Designing a minibinder against a Paenibacillus sigma factor

The target is a sigma-70 family RNA polymerase sigma factor from Paenibacillus, possibly a single domain of it: MNLEQLWDEYHEHVRYFVLHKTNHHTDTEDIVQMTFMKAYEGMARLQDEEKRRAWIFQIARNSIIDHFRKEKKTEILPDNVNIAREEPVADCN

The starting binder has 87 residues: QRRRRRRRRRRRRRAARRALRRLKNVPNPDSDDIEKILSDFKSEVSDDPAVSDEISKLIDEVKASNSAGDERLLVRVKLRLMRIKSQ

Structure prediction before any mutation:
Amino acid sequence: MNLEQLWDEYHEHVRYFVLHKTNHHTDTEDIVQMTFMKAYEGMARLQDEEKRRAWIFQIARNSIIDHFRKEKKTEILPDNVNIAREEPVADCN
Amino acid sequence: QRRRRRRRRRRRRRAARRALRRLKNVPNPDSDDIEKILSDFKSEVSDDPAVSDEISKLIDEVKASNSAGDERLLVRVKLRLMRIKSQ
Repeated sequence: MNLEQLWDEYHEHVRYFVLHKTNHHTDTEDIVQMTFMKAYEGMARLQDEEKRRAWIFQIARNSIIDHFRKEKKTEILPDNVNIAREEPVADCN
Repeated sequence: QRRRRRRRRRRRRRAARRALRRLKNVPNPDSDDIEKILSDFKSEVSDDPAVSDEISKLIDEVKASNSAGDERLLVRVKLRLMRIKSQ
């Protein structure tokens, strides 16, 4: 699967998920871009394609947390961000 | 006004798709190849200042990269083009 196929299949769902969690358009665009950067970089290590959707959404959840953690020196997380960071699972076993 | 906004959206989509195809068709594009493709894209959407400004920022990022054959830069450019296309 190439980058364009990955984007075409998941972008609208990922964007909707991130927007719903952050309720902020600018943050959403940055987080979605980072999500797909990370997903593309890690896609070769994904052994089970049936887990790809869950794996991408875990990257999105982590990217939301990482984005606001980077901004957190002087700012408070939005009230509607309620997720915990979890490492995305590639099927190593 | 609504009709004008739809035409700009359609033009933006078409231009972004063309830019993505050009990037695909250049083997191992360097920063000069990417800059030319983006500059041509900008000229095709010059009637939309917000999109034109976004493309200009992307061109600046490419110029600042100073790395030929940077895979991460190319991925970043493609993602930005796909985002603009989706708007």

The site is helical, with a hydrophobic patch formed by the target's Leu3, Trp7, Phe36, Met37 and Tyr40 and polar residues nearby, including Glu4, Asp8, Glu29, Gln33 and Glu41. The binder lays its fourth helix across it, with Leu79 in the middle, Arg72 paired with the target's Glu41 at one end, and Ser86 hydrogen bonded to the target's Trp7 at the other. All structures and binding effects here are computed, not measured.

Substitutions are in the binder's fourth helix unless placed elsewhere, and the residues they contact belong to the target. Each trial is built on and compared with the best design so far.

1. Arg76Phe with Arg80Thr leaves predicted binding about the same. Phe76 keeps the arginine's contact with Met37 and adds packing and a backbone hydrogen bond with Gln33. Thr80 also hydrogen bonds to Gln33, which Arg80 only grazed. The extra contacts bring no clear gain, and the starting design stays.

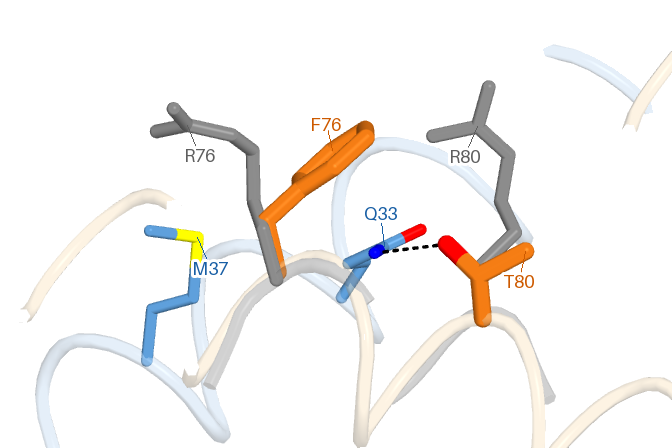
Arg76Phe and Arg80Thr beside Gln33 and Met37, with old side chains in gray, new ones in orange and target residues in blue. Throughout, dashed lines are the polar contacts of just the one model drawn; the text follows the consensus of the predictions, so the two can differ.

2. Leu79Met with Ser86Tyr gives a far poorer predicted binder and is dropped. Leu79 lay against Leu3, Trp7, Gln33, Phe36 and Met37, while Ser86 bonded to Trp7. The variant cannot be placed reliably, so its contacts are unknown. A more flexible central residue or a bulky ring near Trp7 could each be responsible.

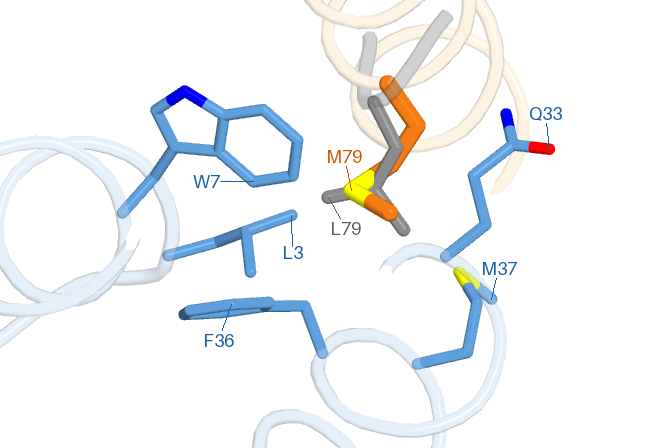
Leu79Met among the target's Leu3, Trp7, Gln33, Phe36 and Met37.

3. Leu73Glu with Lys85Arg ranks better, and both are carried forward. Position 73 makes no lasting contact either way. Lys85 made none either, but Arg85 forms salt bridges with Glu4 and Asp8, and Arg80 now settles against Gln33. Arginine's long reach and broad guanidinium group suit a pair of carboxylates, making it the likelier contributor, though it is not tested alone.

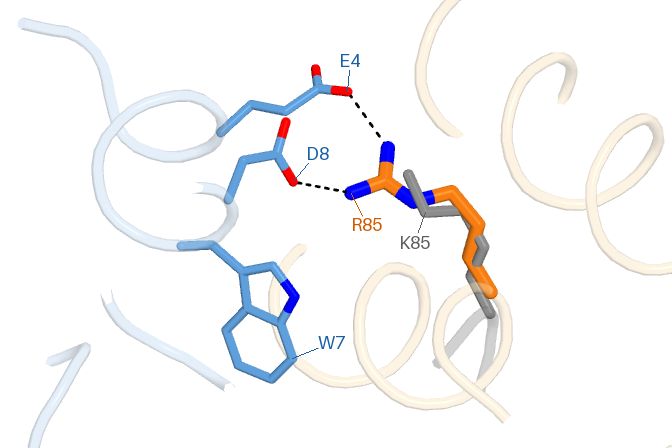
Lys85Arg with the target's Glu4, Trp7 and Asp8.

4. Arg83Asn with Ser86Leu is predicted to weaken binding greatly, and neither is kept. Arg83 lay against Trp7 and Glu29; Asn83 still touches Trp7 and hydrogen bonds to Glu29. Leu86 contacts Trp7 and His11 but has no hydroxyl to maintain the serine's hydrogen bond. Hydrophobic contact may be a poor replacement for that bond, although the lost charge at 83 could also matter.

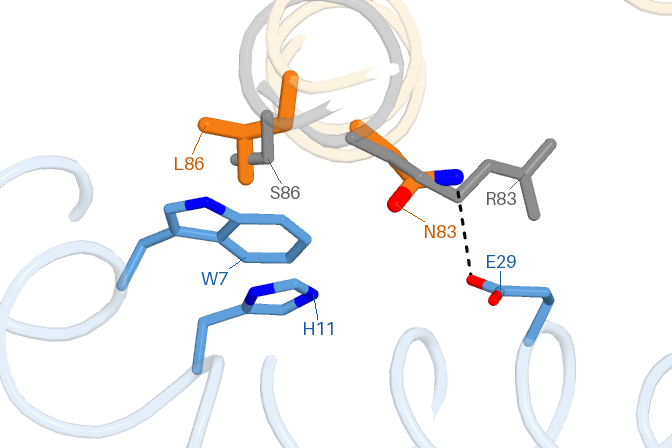
Arg83Asn and Ser86Leu near the target's Trp7, His11 and Glu29.

5. With Arg72Asp and Arg76Gln, the binder is much less likely to bind, by the model, and the pair is discarded. Arg72 had bridged to Glu41, and both arginines rested on Met37. Now Asp72 only brushes Tyr40, and Gln76 scarcely reaches Met37. This end of the helix appears to lose its grip, plausibly because a short acid cannot replace Glu41's positive partner.

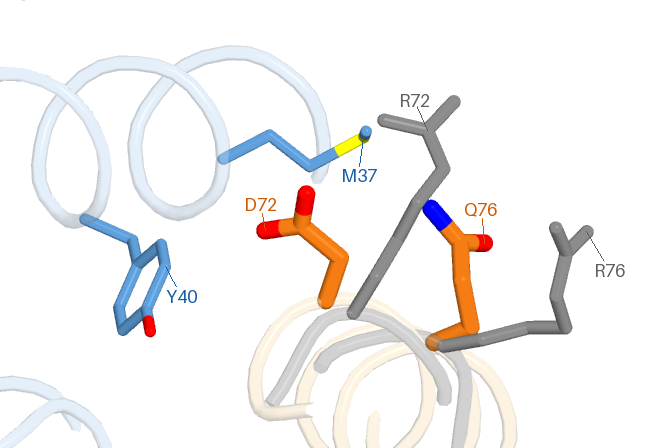
Arg72Asp and Arg76Gln near the target's Met37 and Tyr40, with the old binder laid onto the new pose.

6. Arg76Lys with Ser86Glu ranks worse and is set aside. Lys76 preserves the contact with Met37. Glu86 lies against Trp7 and His11, but gives up the hydrogen bond to Trp7 and brings its negative charge close to Asp8. The lost bond and the repulsion make position 86 the more probable cause.

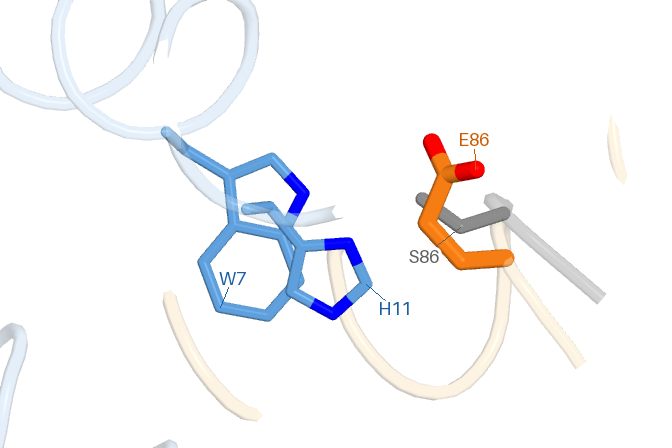
Ser86Glu beside the target's Trp7 and His11.

7. Leu79Ile with Arg83Lys makes little difference to the ranking, so the best design so far stands. Ile79 retains the leucine's contacts except Leu3, which the binder's Lys78 also lets go. Meanwhile, Lys83 stays against Trp7 and forms a salt bridge with Glu29, and the binder's Glu71 gains packing and a hydrogen bond with Tyr40. These gains may offset the losses around Leu3.

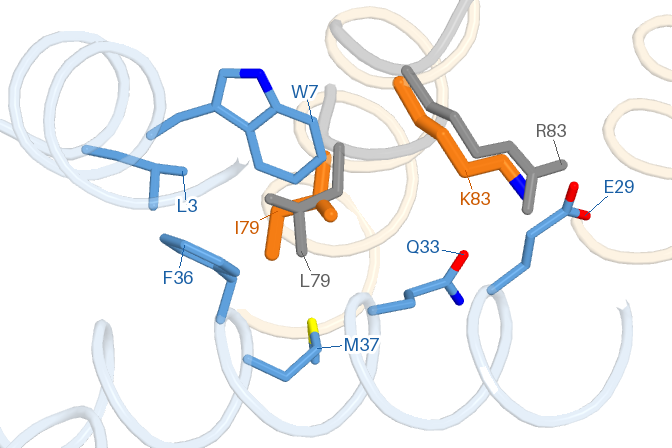
Leu79Ile and Arg83Lys with the target's Leu3, Trp7, Glu29, Gln33, Phe36 and Met37.

8. Arg83Asp with Arg85Lys is predicted to diminish binding sharply, and both are dropped. Asp83 still touches Trp7 but places a negative charge next to Glu29. Lys85 loses the salt bridges to Glu4 and Asp8, and the binder's Lys78 leaves Leu3. Both substitutions seem ill suited to this acidic region, one adding repulsion and the other removing attraction.

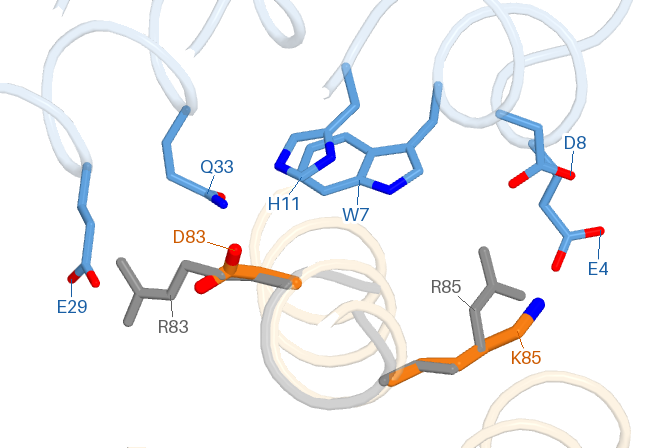
Arg83Asp and Arg85Lys with the target's Glu4, Trp7, Asp8, His11, Glu29 and Gln33.

9. Arg83Lys with Ser86Tyr ranks far worse and is not kept. Lys83 holds the arginine's contacts with Trp7 and Glu29. Tyr86 lies against Trp7, but hydrogen bonds to Asp8 instead. Elsewhere on the binder, Glu71 gains a bond to Tyr40 and Arg80 leaves Gln33. Since Lys83 was tolerated in trial 7, suspicion falls on the tyrosine, whose hydroxyl may sit too far out to do the serine's job.

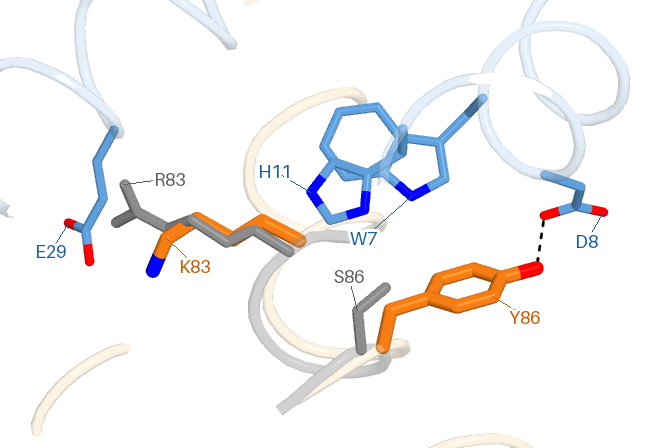
Arg83Lys and Ser86Tyr near the target's Trp7, Asp8, His11 and Glu29.

10. Glu71Tyr with Arg85Lys makes a much poorer predicted binder, and neither is retained. Tyr71 rests against Tyr40, which the glutamate hardly reached. Lys85 keeps the salt bridge to Asp8 but not to Glu4. These modest changes do not fully explain so large a drop, although the result agrees with trials 3 and 8 in suggesting a preference for arginine at 85.

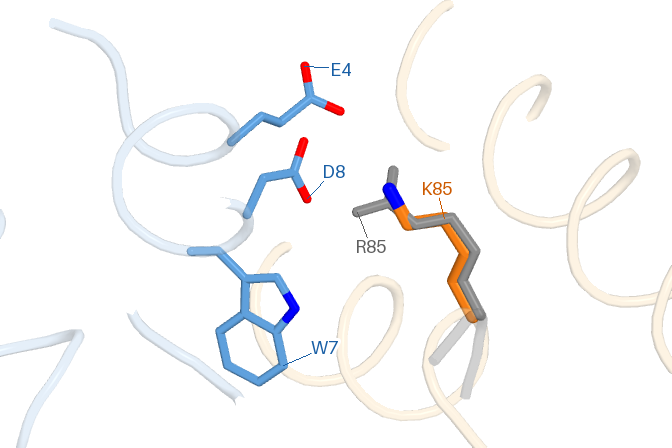
Arg85Lys with the target's Glu4, Trp7 and Asp8.

11. Arg80Met with Arg83Val is less likely to bind, by the model, and is discarded. Met80 all but loses the arginine's contact with Gln33, while Val83 adds Gln33 to the existing contacts with Trp7 and Glu29. The binder's Gln87 gains a hydrogen bond to Glu29, but Met82 leaves Glu4, Arg85 loses Asp8, and Ser86 loses its bond to Trp7. Two nonpolar replacements seem to unsettle the surrounding polar contacts.

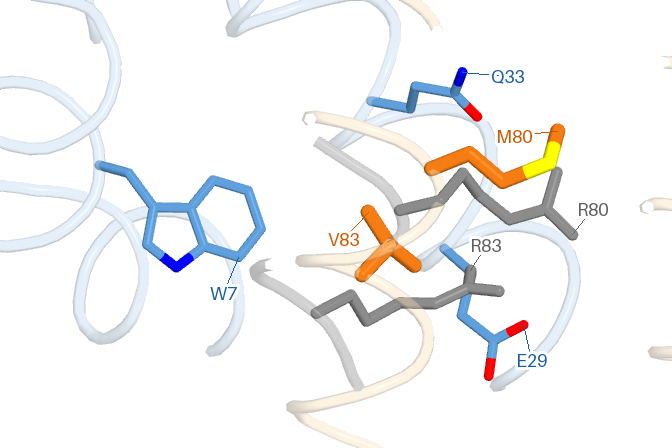
Arg83Val and Arg80Met near the target's Trp7, Glu29 and Gln33.

12. Lys24Asn, in the first helix, with Arg72His ranks about the same and is not carried forward. Asn24 gives up the lysine's salt bridge to Glu4, and the binder's Arg80 slips off Gln33. His72 stays against Met37 and replaces the salt bridge to Glu41 with a hydrogen bond. The bridge from position 24 thus looks dispensable, and a hydrogen bond may be enough at 72.

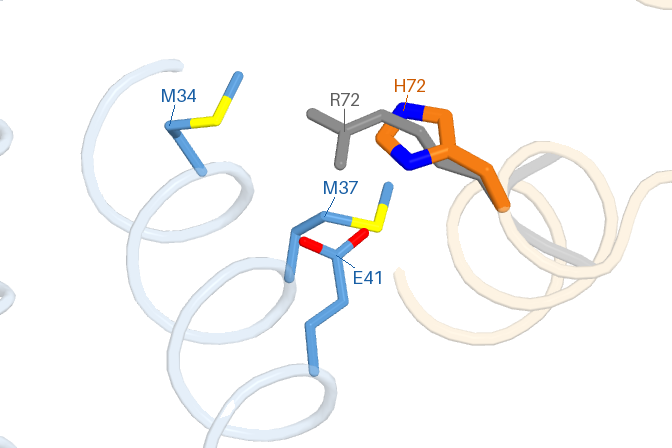
Arg72His with the target's Met34, Met37 and Glu41.

13. Asp53Ala, in the third helix, with Met82Leu is predicted to strengthen binding, and this becomes the best design so far. Position 53 has no persistent target contact before or after. Leu82 meets Leu3, Glu4 and Trp7 just as methionine did, so the contacts do not explain the gain. The less flexible leucine may fit more snugly, or alanine may stabilize its own helix.

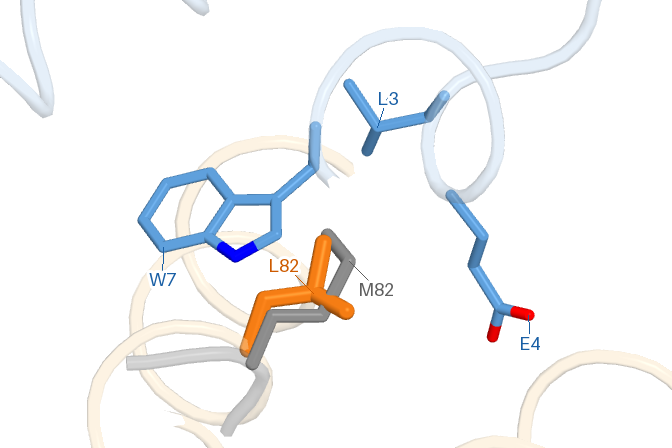
Met82Leu against the target's Leu3, Glu4 and Trp7.

14. Val75Thr with Arg83Thr is a better predicted binder, and both are carried forward. Thr75 keeps the valine's contact with Met37 but not Tyr40, and the binder's Leu82 draws away from Glu4. Arg83 had touched Trp7 and, by this stage, formed a salt bridge with Glu29; Thr83 instead rests against Glu29 and hydrogen bonds to Gln33. That bond, which the similarly shaped valine of trial 11 cannot make, may help, but neither threonine is tested alone.

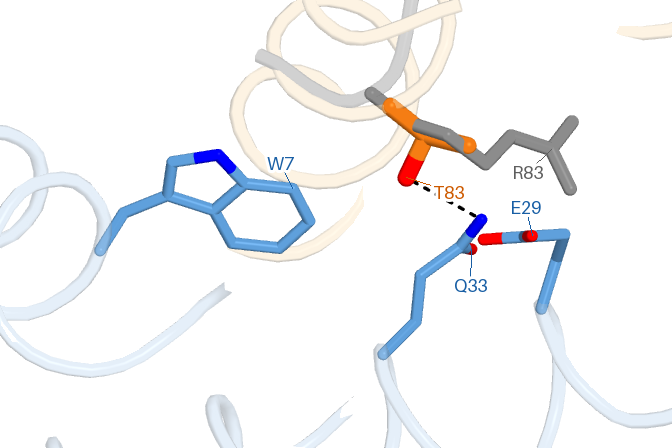
Arg83Thr with the target's Trp7, Glu29 and Gln33.

15. Arg72Phe with Arg76Ser ranks worse, and the pair is dropped. Phe72 maintains contact with Met37 but offers Glu41 no polar partner. Position 76 now only skims Met37, whether arginine or serine, and the binder's Leu82 regains Glu4. Alongside the aspartate and histidine results, this suggests that position 72 needs to engage Glu41.

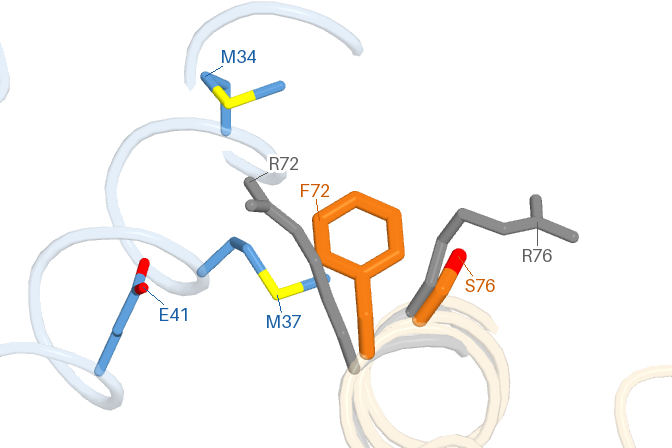
Arg72Phe and Arg76Ser near the target's Met34, Met37 and Glu41.

16. Arg76Met with Ser86Gln is far less likely to bind, by the model, and is not kept. Arg76 had only a marginal contact with Met37, whereas Ser86 bonded to Trp7. The variant's placement is too uncertain to read new contacts. Replacing the serine is the likelier cause, given the earlier results at 86.

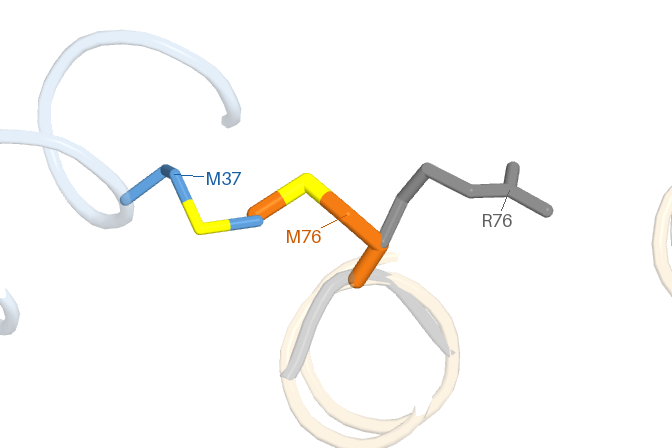
Arg76Met near the target's Met37, with the variant laid onto the earlier design's pose.

The best design overall comes from trial 14 and carries Asp53Ala, Leu73Glu, Val75Thr, Met82Leu, Arg83Thr and Lys85Arg. It ranks far better than the start, and its interface is predicted with confidence.

Its sequence is: QRRRRRRRRRRRRRAARRALRRLKNVPNPDSDDIEKILSDFKSEVSDDPAVSAEISKLIDEVKASNSAGDERELTRVKLRLLTIRSQ

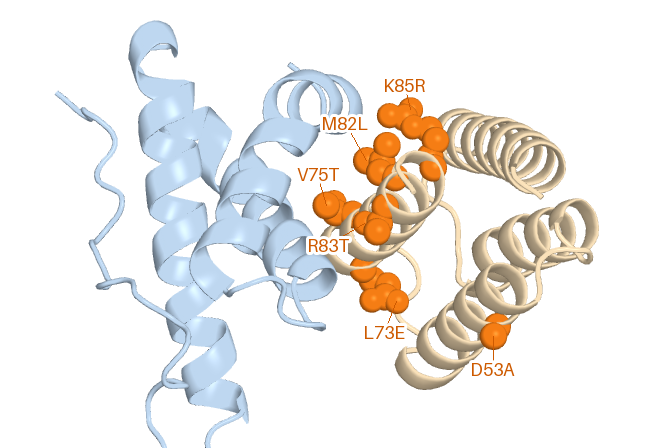
The whole final complex, with the target in pale blue, the binder in pale orange and side chains that differ from the start as orange spheres.

The predictions favor a single helix with a hydrophobic center and specific polar partners on either side. Binder position 79 suits leucine, or perhaps isoleucine, against the target's Trp7, Phe36 and Met37. Leu82 covers Leu3 and Trp7, supported by Lys78 at Leu3 and Thr75 at Met37. Position 72 favors a side chain that can bond to Glu41, such as arginine or histidine, and position 85 favors arginine facing Asp8. The target's Gln33 is met by Arg80 and by the hydroxyl of Thr83. Position 86 favors a small serine bonded to Trp7: every variant with a larger residue there ranks worse.

The predictions argue against acids at 72, 83 and 86, near the target's own carboxylates, and against trading polar partners for hydrophobic bulk. Because all substitutions came in pairs, these preferences for individual positions remain inferences.